# Designing a nanobody against a bacterial uracil-DNA glycosylase-like protein

The starting design is a 122-residue nanobody that sits, mainly through its CDR3 loop, on helices and a loop near the N-terminus of a bacterial uracil-DNA glycosylase-like domain-containing protein. All structures and outcomes here are computed, not measured.

Target: MDKQFVSNNTIVTKMLKDPAIMAVAGNVGLVPSEGRIGAKVMFVGESPTKLNTELGRPFMGMGGSILNSILADSGLKRDDVYITNVVRWLVSEDPKDFKTAAEVCRKYLLEEIKMVRPRIIIALGKKPFEALTQKPINLRQDHGKVVTVEGYPVLATYHPNGLRYVRGGRRVVVGDILNSYQPS

Starting binder: QVQLQESGGGLVQPGGSLTLSCAASGYTDDNFSVGWFRQAPGKENEGVAAIDWSDGSATYADSVKGRFTISRDNAKDTVYLRMNSLKPEDTAIYYCASIRLNYRVYTRRLYWGQGTQVTVSS

Backbone model:
């Protein structure tokens, strides 16, 4: 048993058996979420990387290191948050493939949110925010915006992998989190 | 390796019923599922229903819940998809597939049948 993280495989096990997911994901491996039920903050990314798939964990490698820095700078511990993705498998670079995958995954993401009951959801990037809210967003103008989905507040901010193109870098994400959530 | 043969497609009026069959052979254990999938002209493949061969548990797409029933007959090594209350949007080529799940790494392996046409029109 790995003592350094807690995997939540309830949702991914349901997805593995779902013919709607089978039709879109085919033989590609699914990546479980990480964190505990009752976590107050839930982070939602886009989809797993190849490394995430090999390790069976979300947000590993470079994106994971940046997320860990954001957590630390925000006064959060990785053990105390919930980390998931809109899509649970590695998706091709064709934008239509992410849109199709996100559509069949959305009911599972909503079920996961209701299972965890977070106080706030951090949408890490345009794609996760739009998949959750079904509303378009311009992050340069609107990062830090909160929109309610099914009674849960969803904060829009940048994905860790895109921060090299953002003035202020990860401090923008930290600022967005701290303006919307103060850890106890 | 599992071999699959679909049958039972045809033309039916809206509100009608049809039963598809998928004969499965060549398996060496019961650690697989059989699923039904469909593809309408110009549309993406859509999963319809799947049944676990070992315990008979079934899963359905939301679009067909309450209208379609997947079942198995172990004596005939056959999976059935009973389709009731058919609508024009159910028109498609229907495929069965054998599905082997790996719960350790959350992967699937699918082997496809040849397909059978279902047409729902007045």
């Amino acid at each position: 048993m790995d003592k350094q993280f807690v995997s939540n495989n309830t949702i991914v096990t349901k997805m593995l058996k779902d013919p709607a997911i089978m039709a879109v994901a085919g033989n590609v491996g699914l990546v479980p979420s990480e964190g505990r039920i009752g976590a107050k903050v839930m982070f939602v990314g886009e989809s797993p990387t190849k490394l995430n798939t090999e390790l069976g964990r979300p947000f590993m490698g470079m994106g994971g290191s940046i997320l860990n820095s954001i957590l630390a700078d925000s006064g959060l511990k990785r053990d105390d948050v919930y980390i998931t993705n809109v899509v649970r498998w590695l998706v091709s670079e064709d934008p239509k493939d992410f849109k199709t995958a996100a559509e069949v995954c959305r009911k599972y993401l909503l079920e996961e949110i209701k299972m965890v009951r977070p106080r706030i959801i951090i949408a890490l990037g345009k794609k996760p925010f739009e998949a959750l809210t079904q509303k378009p967003i311009n992050l340069r103008q609107d990062h830090g915006k909160v929109v309610t989905v099914e009674g849960y507040p969803v904060l829009a901010t940048y994905h860790p992998n895109g921060l090299r193109y953002v003035r202020g870098g990860r401090r923008v994400v930290v600022g967005d989190i701290l303006n919307s959530y103060q850890p106890s | 390796q599992v071999q699959l043969q679909e049958s039972g497609g045809g033309l039916v009026q809206p509100g009608g019923s049809l039963t598809l069959s998928c004969a499965a052979s060549g398996y060496t254990d019961d650690n697989f599922s059989v699923g039904w999938f469909r593809q309408a002209p110009g549309k993406e493949n859509e999963g319809v229903a799947a049944i676990d061969w070992s315990d008979g548990s079934a899963t359905y797409a939301d679009s067909v819940k309450g209208r379609f029933t997947i079942s198995r007959d172990n004596a005939k090594d056959t999976v059935y998809l009973r389709m009731n209350s058919l609508k024009p949007e159910d028109t498609a080529i229907y495929y069965c597939a054998s599905i082997r799940l790996n719960y350790r790494v959350y992967t699937r392996r699918l082997y496809w049948g040849q397909g059978t046409q279902v047409t729902v029109s007045s």

Numbering runs sequentially along each chain, not by an antibody scheme. The binder's CDR3 covers the target from N9 to P32, while binder residues F37 (framework) and T59 (CDR2) meet target P19. Each candidate changes the incumbent, the best design so far.

1. R108L/L110F changes CDR3, where R108 lies against target L16 and M22 and hydrogen-bonds to the G26 backbone, and L110 meets target G26 and N27. Is predicted binding lost? Result: No, it is roughly preserved, and the incumbent stays. L108 keeps the packing without the hydrogen bond, F110 reaches target M22, and binder D52 and D55 form salt bridges with target K17. Gains and losses may cancel.

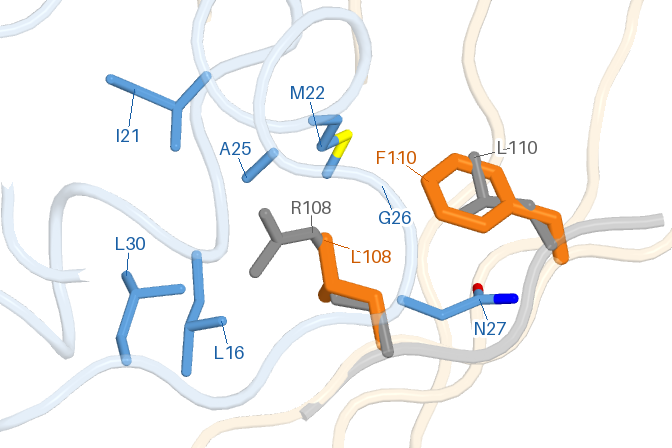
R108L/L110F near target L16, M22, G26 and N27, with old side chains gray, new ones orange and target residues blue. These views use one predicted model apiece and draw its polar contacts as dashes; the discussion ignores those that don't recur across predictions.

2. R109I replaces a CDR3 arginine that only grazes target N27. Does it strengthen predicted binding? Result: No, binding is modelled as far weaker. The candidate cannot be placed reliably, which so slight a contact does not explain. The arginine may support the loop's shape.

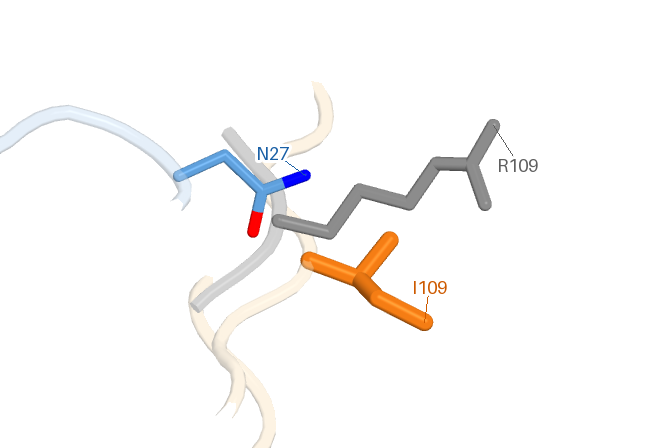
R109I beside target N27.

3. Y103D/Y106M replaces two CDR3 tyrosines. Y103 rests on target T13, L16 and K17. Y106 packs against target N9, V12, L16, L30 and P32, hydrogen-bonds to N9 and pairs backbones with L30. True or false: this would cost predicted binding. Result: True, and the loss is large. No dependable pose emerges. Removing both rings probably strips away much nonpolar contact, though neither change is isolated.

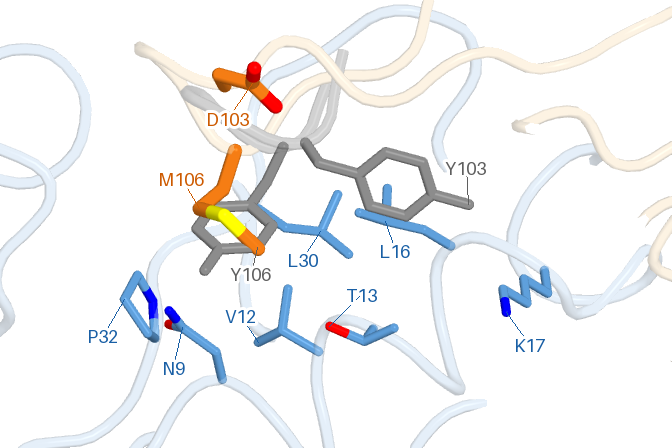
Y103D/Y106M with target N9, V12, T13, L16, K17, L30 and P32.

4. Y103F/Y106R changes the same tyrosines, which flank target L16. Would you expect it to loosen the binder's hold? Result: Yes, the predicted hold loosens greatly, and the placement is uncertain. Since F103 keeps its ring, the likelier cause is a charged arginine among target V12, L16 and L30.

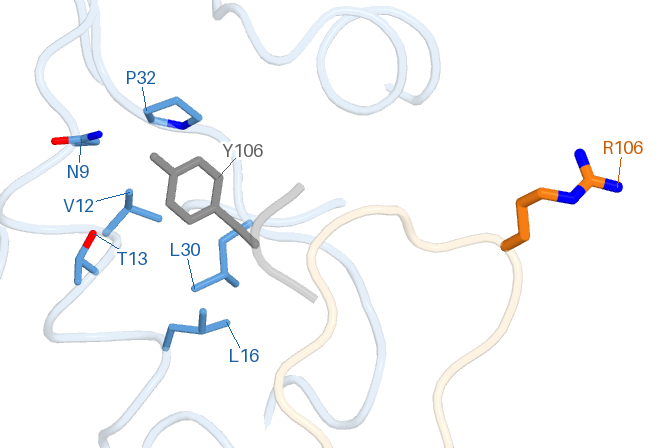
Y106R superimposed on the incumbent's pose, with target N9, V12, L16, L30 and P32.

5. Y106H alone puts a smaller ring between target N9 and L30. Could it cost the binder some grip? Result: Yes, the predicted grip loosens. H106 keeps both hydrogen bonds but loses target L16, as does binder R108, despite gaining bonds to the target backbone. The site seems to prefer a larger, less polar ring.

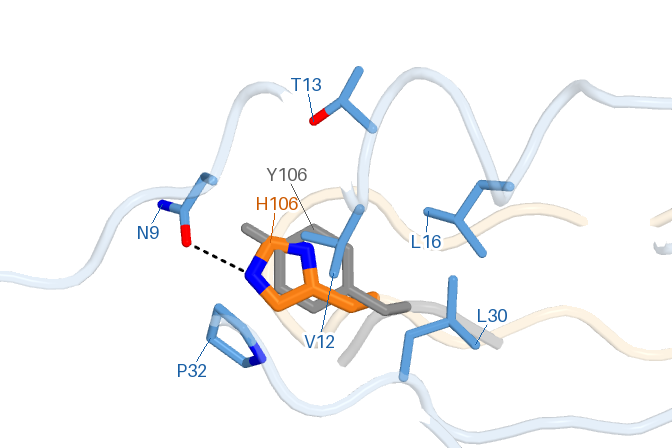
Y106H among target N9, V12, L16, L30 and P32.

6. L101I/V105T changes CDR3, where L101 touches target L16 and V105 skims target G29 and L30. Is predicted binding lost? Result: No, it is gained, and this candidate becomes the incumbent. I101 now reaches target K17 as well, while T105 remains peripheral. Isoleucine may fit better, or threonine may suit an exposed position; the pair cannot be separated.

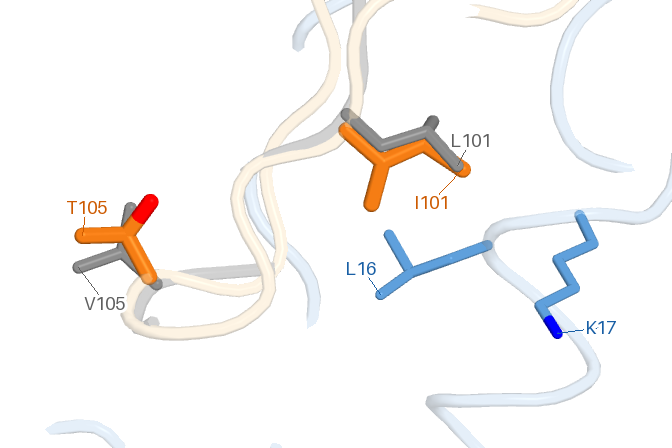
L101I/V105T with target L16 and K17.

7. T59W/Y103L changes T59, which lies on target P19, and Y103, which covers target T13 and L16. Does it strengthen predicted binding? Result: No, the computed binding is much weaker. W59 leaves P19 for target K17, and L103 hardly reaches the helix. Tryptophan may be too bulky, leucine too short, or both.

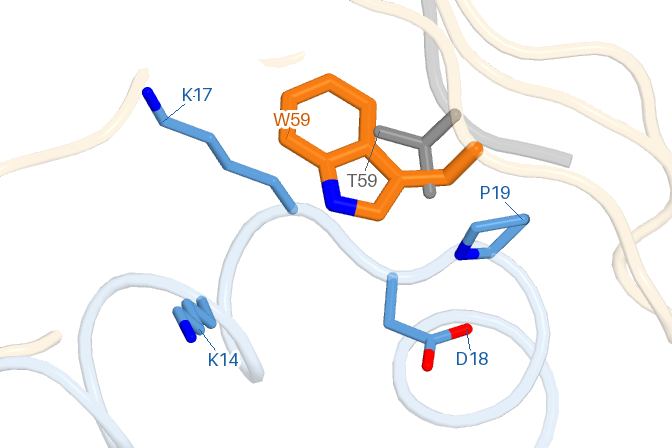
T59W near target K14, K17, D18 and P19.

8. I99M/L110S changes CDR3's I99, against target M22, and L110, whose backbone bonds to target N27. True or false: this would cost predicted binding. Result: True, a great deal is lost. M99 still meets M22, but S110 loses the N27 bond and binder I101 slips off target K17. Serine may hold this stretch less firmly, although methionine could contribute.

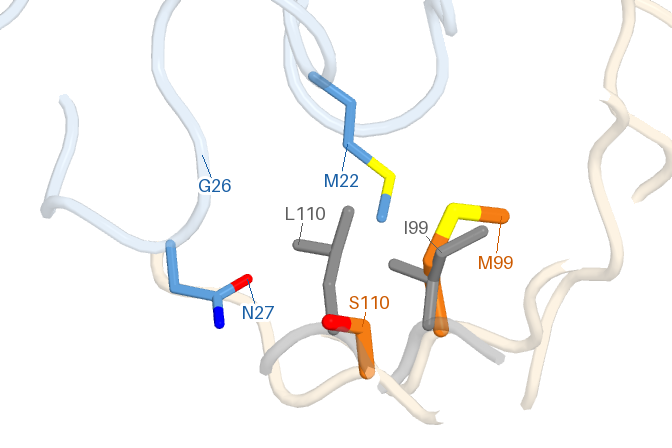
I99M/L110S with target M22, G26 and N27.

9. T59P/R108L changes the threonine on target P19 and the arginine that spans target L16, M22 and G26. Would you expect it to loosen the hold? Result: No, the predicted hold tightens, and both changes are carried forward. P59 stays on P19. L108 keeps its packing and trades the G26 bond for a backbone pairing with target V28, while binder R109 settles against target N27. Leucine plausibly suits this nonpolar patch, but it brought no net gain in candidate 1, so proline may matter too.

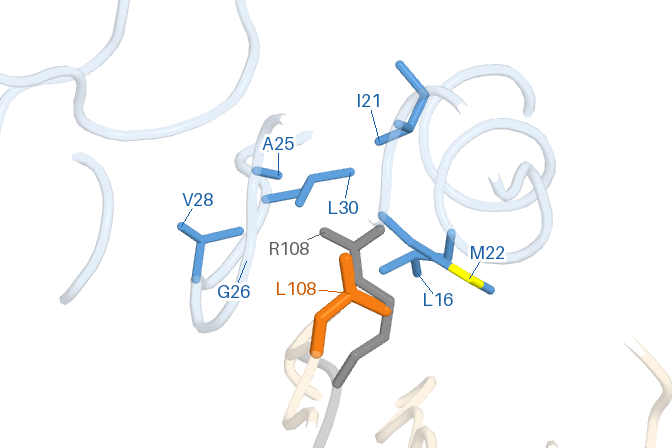
R108L among target L16, I21, M22, G26, V28 and L30.

10. I99F/T107H enlarges I99, on target M22, and T107, which brushes target L16, V28 and G29. Could it cost some grip? Result: No, the predicted grip stays about as before, and the incumbent stands. F99 keeps M22 and H107 packs against V28 and G29, but binder Y103 and L108 lose target L16. The new contacts may merely offset those lost.

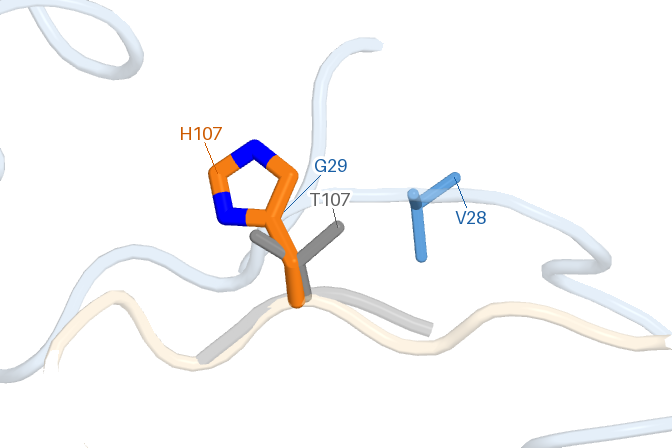
T107H beside target V28 and G29.

11. A50M/L110D changes CDR2's A50, at the fringe of target P19 and M22, and L110, which meets target G26 and N27. Is predicted binding lost? Result: Yes, it declines sharply, leaving no trustworthy pose. Methionine may crowd the interface, or aspartate may be poorly accommodated beside the target loop's backbone.

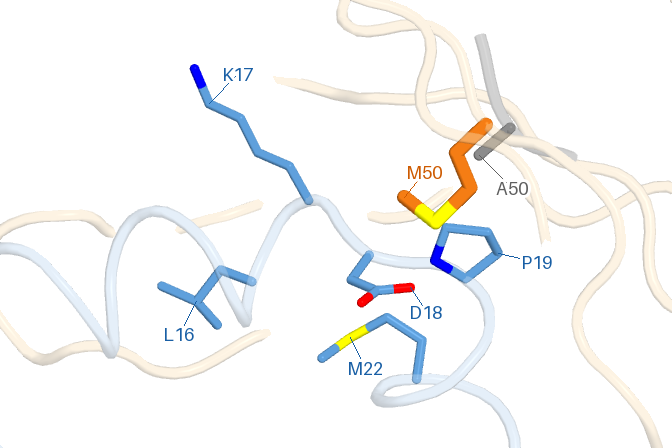
A50M near target L16, K17, D18, P19 and M22.

12. R109A shortens the arginine now resting on target N27. Does it strengthen predicted binding? Result: No, binding is expected to be far weaker. The binder shifts, and A109 scarcely reaches N27. Together with candidate 2, this suggests that arginine's length or charge helps maintain the pose.

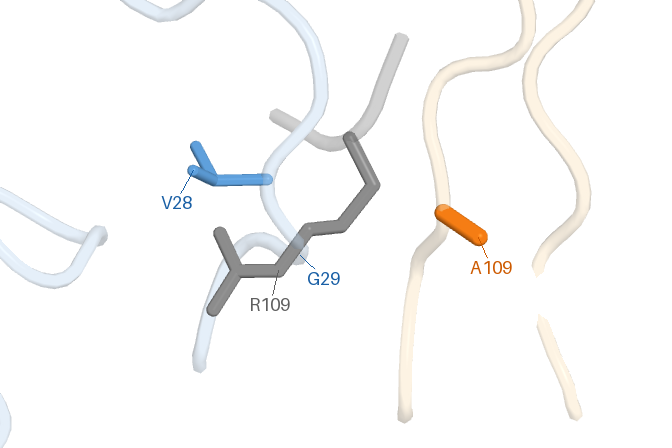
R109A with the two binders superimposed, near target V28 and G29.

13. I101L/Y106F restores leucine against target L16 and removes the hydroxyl from the tyrosine bonded to target N9. True or false: this would cost predicted binding. Result: False; binding is about the same in the model, and the incumbent remains. L101 still touches L16, and F106 loses the N9 bond but keeps its packing and the L30 backbone pairing. The ring appears to matter more than the hydroxyl.

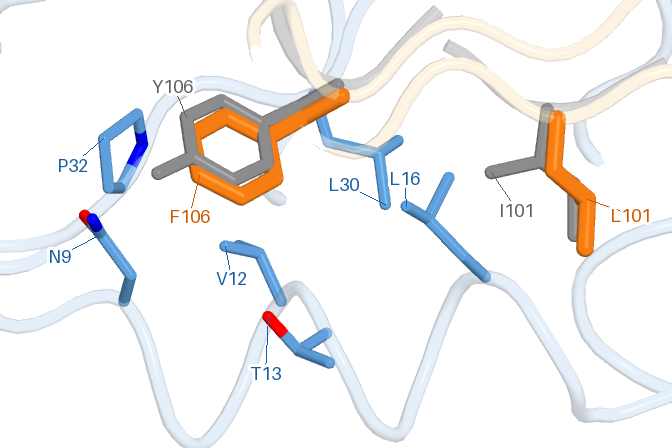
I101L/Y106F with target N9, V12, T13, L16, L30 and P32.

14. D52F replaces a CDR2 aspartate that has no consistent contact with the target. Would you expect it to loosen the hold? Result: No, the predicted hold tightens, making this the incumbent. F52 packs against target K17 and M22, while binder D55 forms a salt bridge and binder S57 a hydrogen bond with K17. Binder L108 loses target L16. The ring probably covers methionine and the nonpolar stem of lysine, leaving the charged tip to polar neighbours.

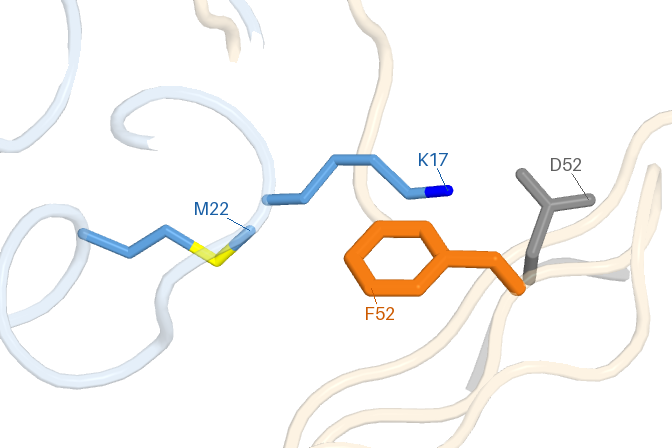
D52F beside target K17 and M22.

15. P59R/R109Y changes the proline on target P19 and the arginine on target N27. Could it cost some grip? Result: Yes, the predicted grip loosens greatly. R59 keeps P19 but brings positive charge close to target K17, which loses its bond to binder S57. Y109 makes little contact with N27. Charge repulsion and the loss of R109 are both plausible causes.

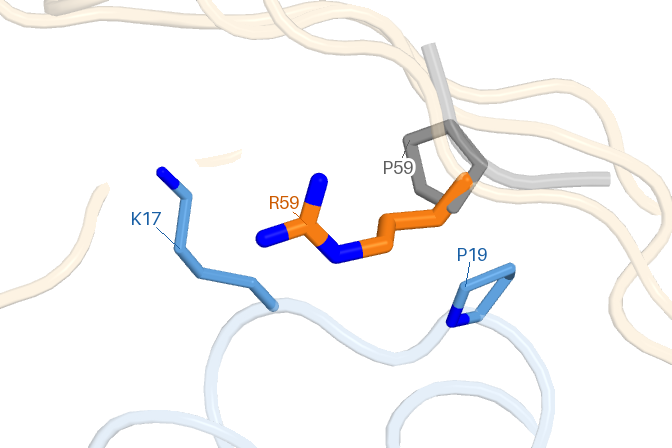
P59R near target K17 and P19.

16. I99V/L108Q changes two residues on target M22, of which L108 also pairs backbones with target V28. Is predicted binding lost? Result: Yes, it declines. V99 keeps M22, and Q108 adds packing on target L16 and V28 and a bond to the G26 backbone. However, binder F37, Y103 and L110 lose target P19, L16 and M22, respectively. Those losses, or the cost of burying a polar amide, may outweigh the additions.

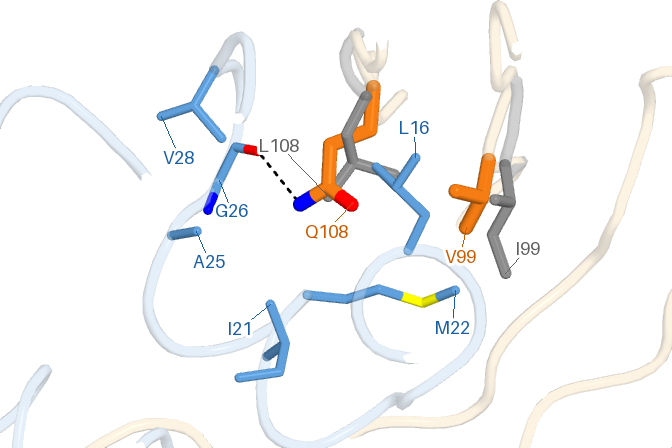
I99V/L108Q with target L16, I21, M22, G26 and V28.

The best design is candidate 14, carrying D52F/T59P/L101I/V105T/R108L. It is predicted to bind far better than the start, with a confidently modelled interface.

Final binder: QVQLQESGGGLVQPGGSLTLSCAASGYTDDNFSVGWFRQAPGKENEGVAAIFWSDGSAPYADSVKGRFTISRDNAKDTVYLRMNSLKPEDTAIYYCASIRINYRTYTLRLYWGQGTQVTVSS

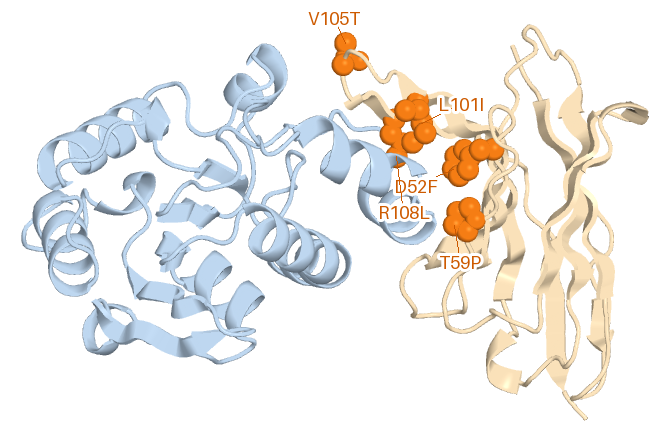
The final complex, with the target pale blue, the binder pale orange and side chains that differ from the start as orange spheres.

For this target, the predictions favor nonpolar coverage of its L16, P19 and M22, supplied by binder F37, F52, P59, I99, I101, Y103, L108 and L110. Binder position 106 wants a large aromatic ring, tyrosine or phenylalanine, against target V12, L16, L30 and P32. Target K17 suits a ring at binder 52, with D55 and S57 as polar partners. The backbones of binder 106, 108 and 110 hydrogen-bond to target L30, V28 and N27, respectively.

The predictions also favor keeping R109, despite its modest contact, and disfavor histidine at 106. With less certainty, because these changes came in pairs, they argue against replacing Y103, placing polar residues at 110 or glutamine at 108, and putting methionine at 50 or tryptophan or arginine at 59.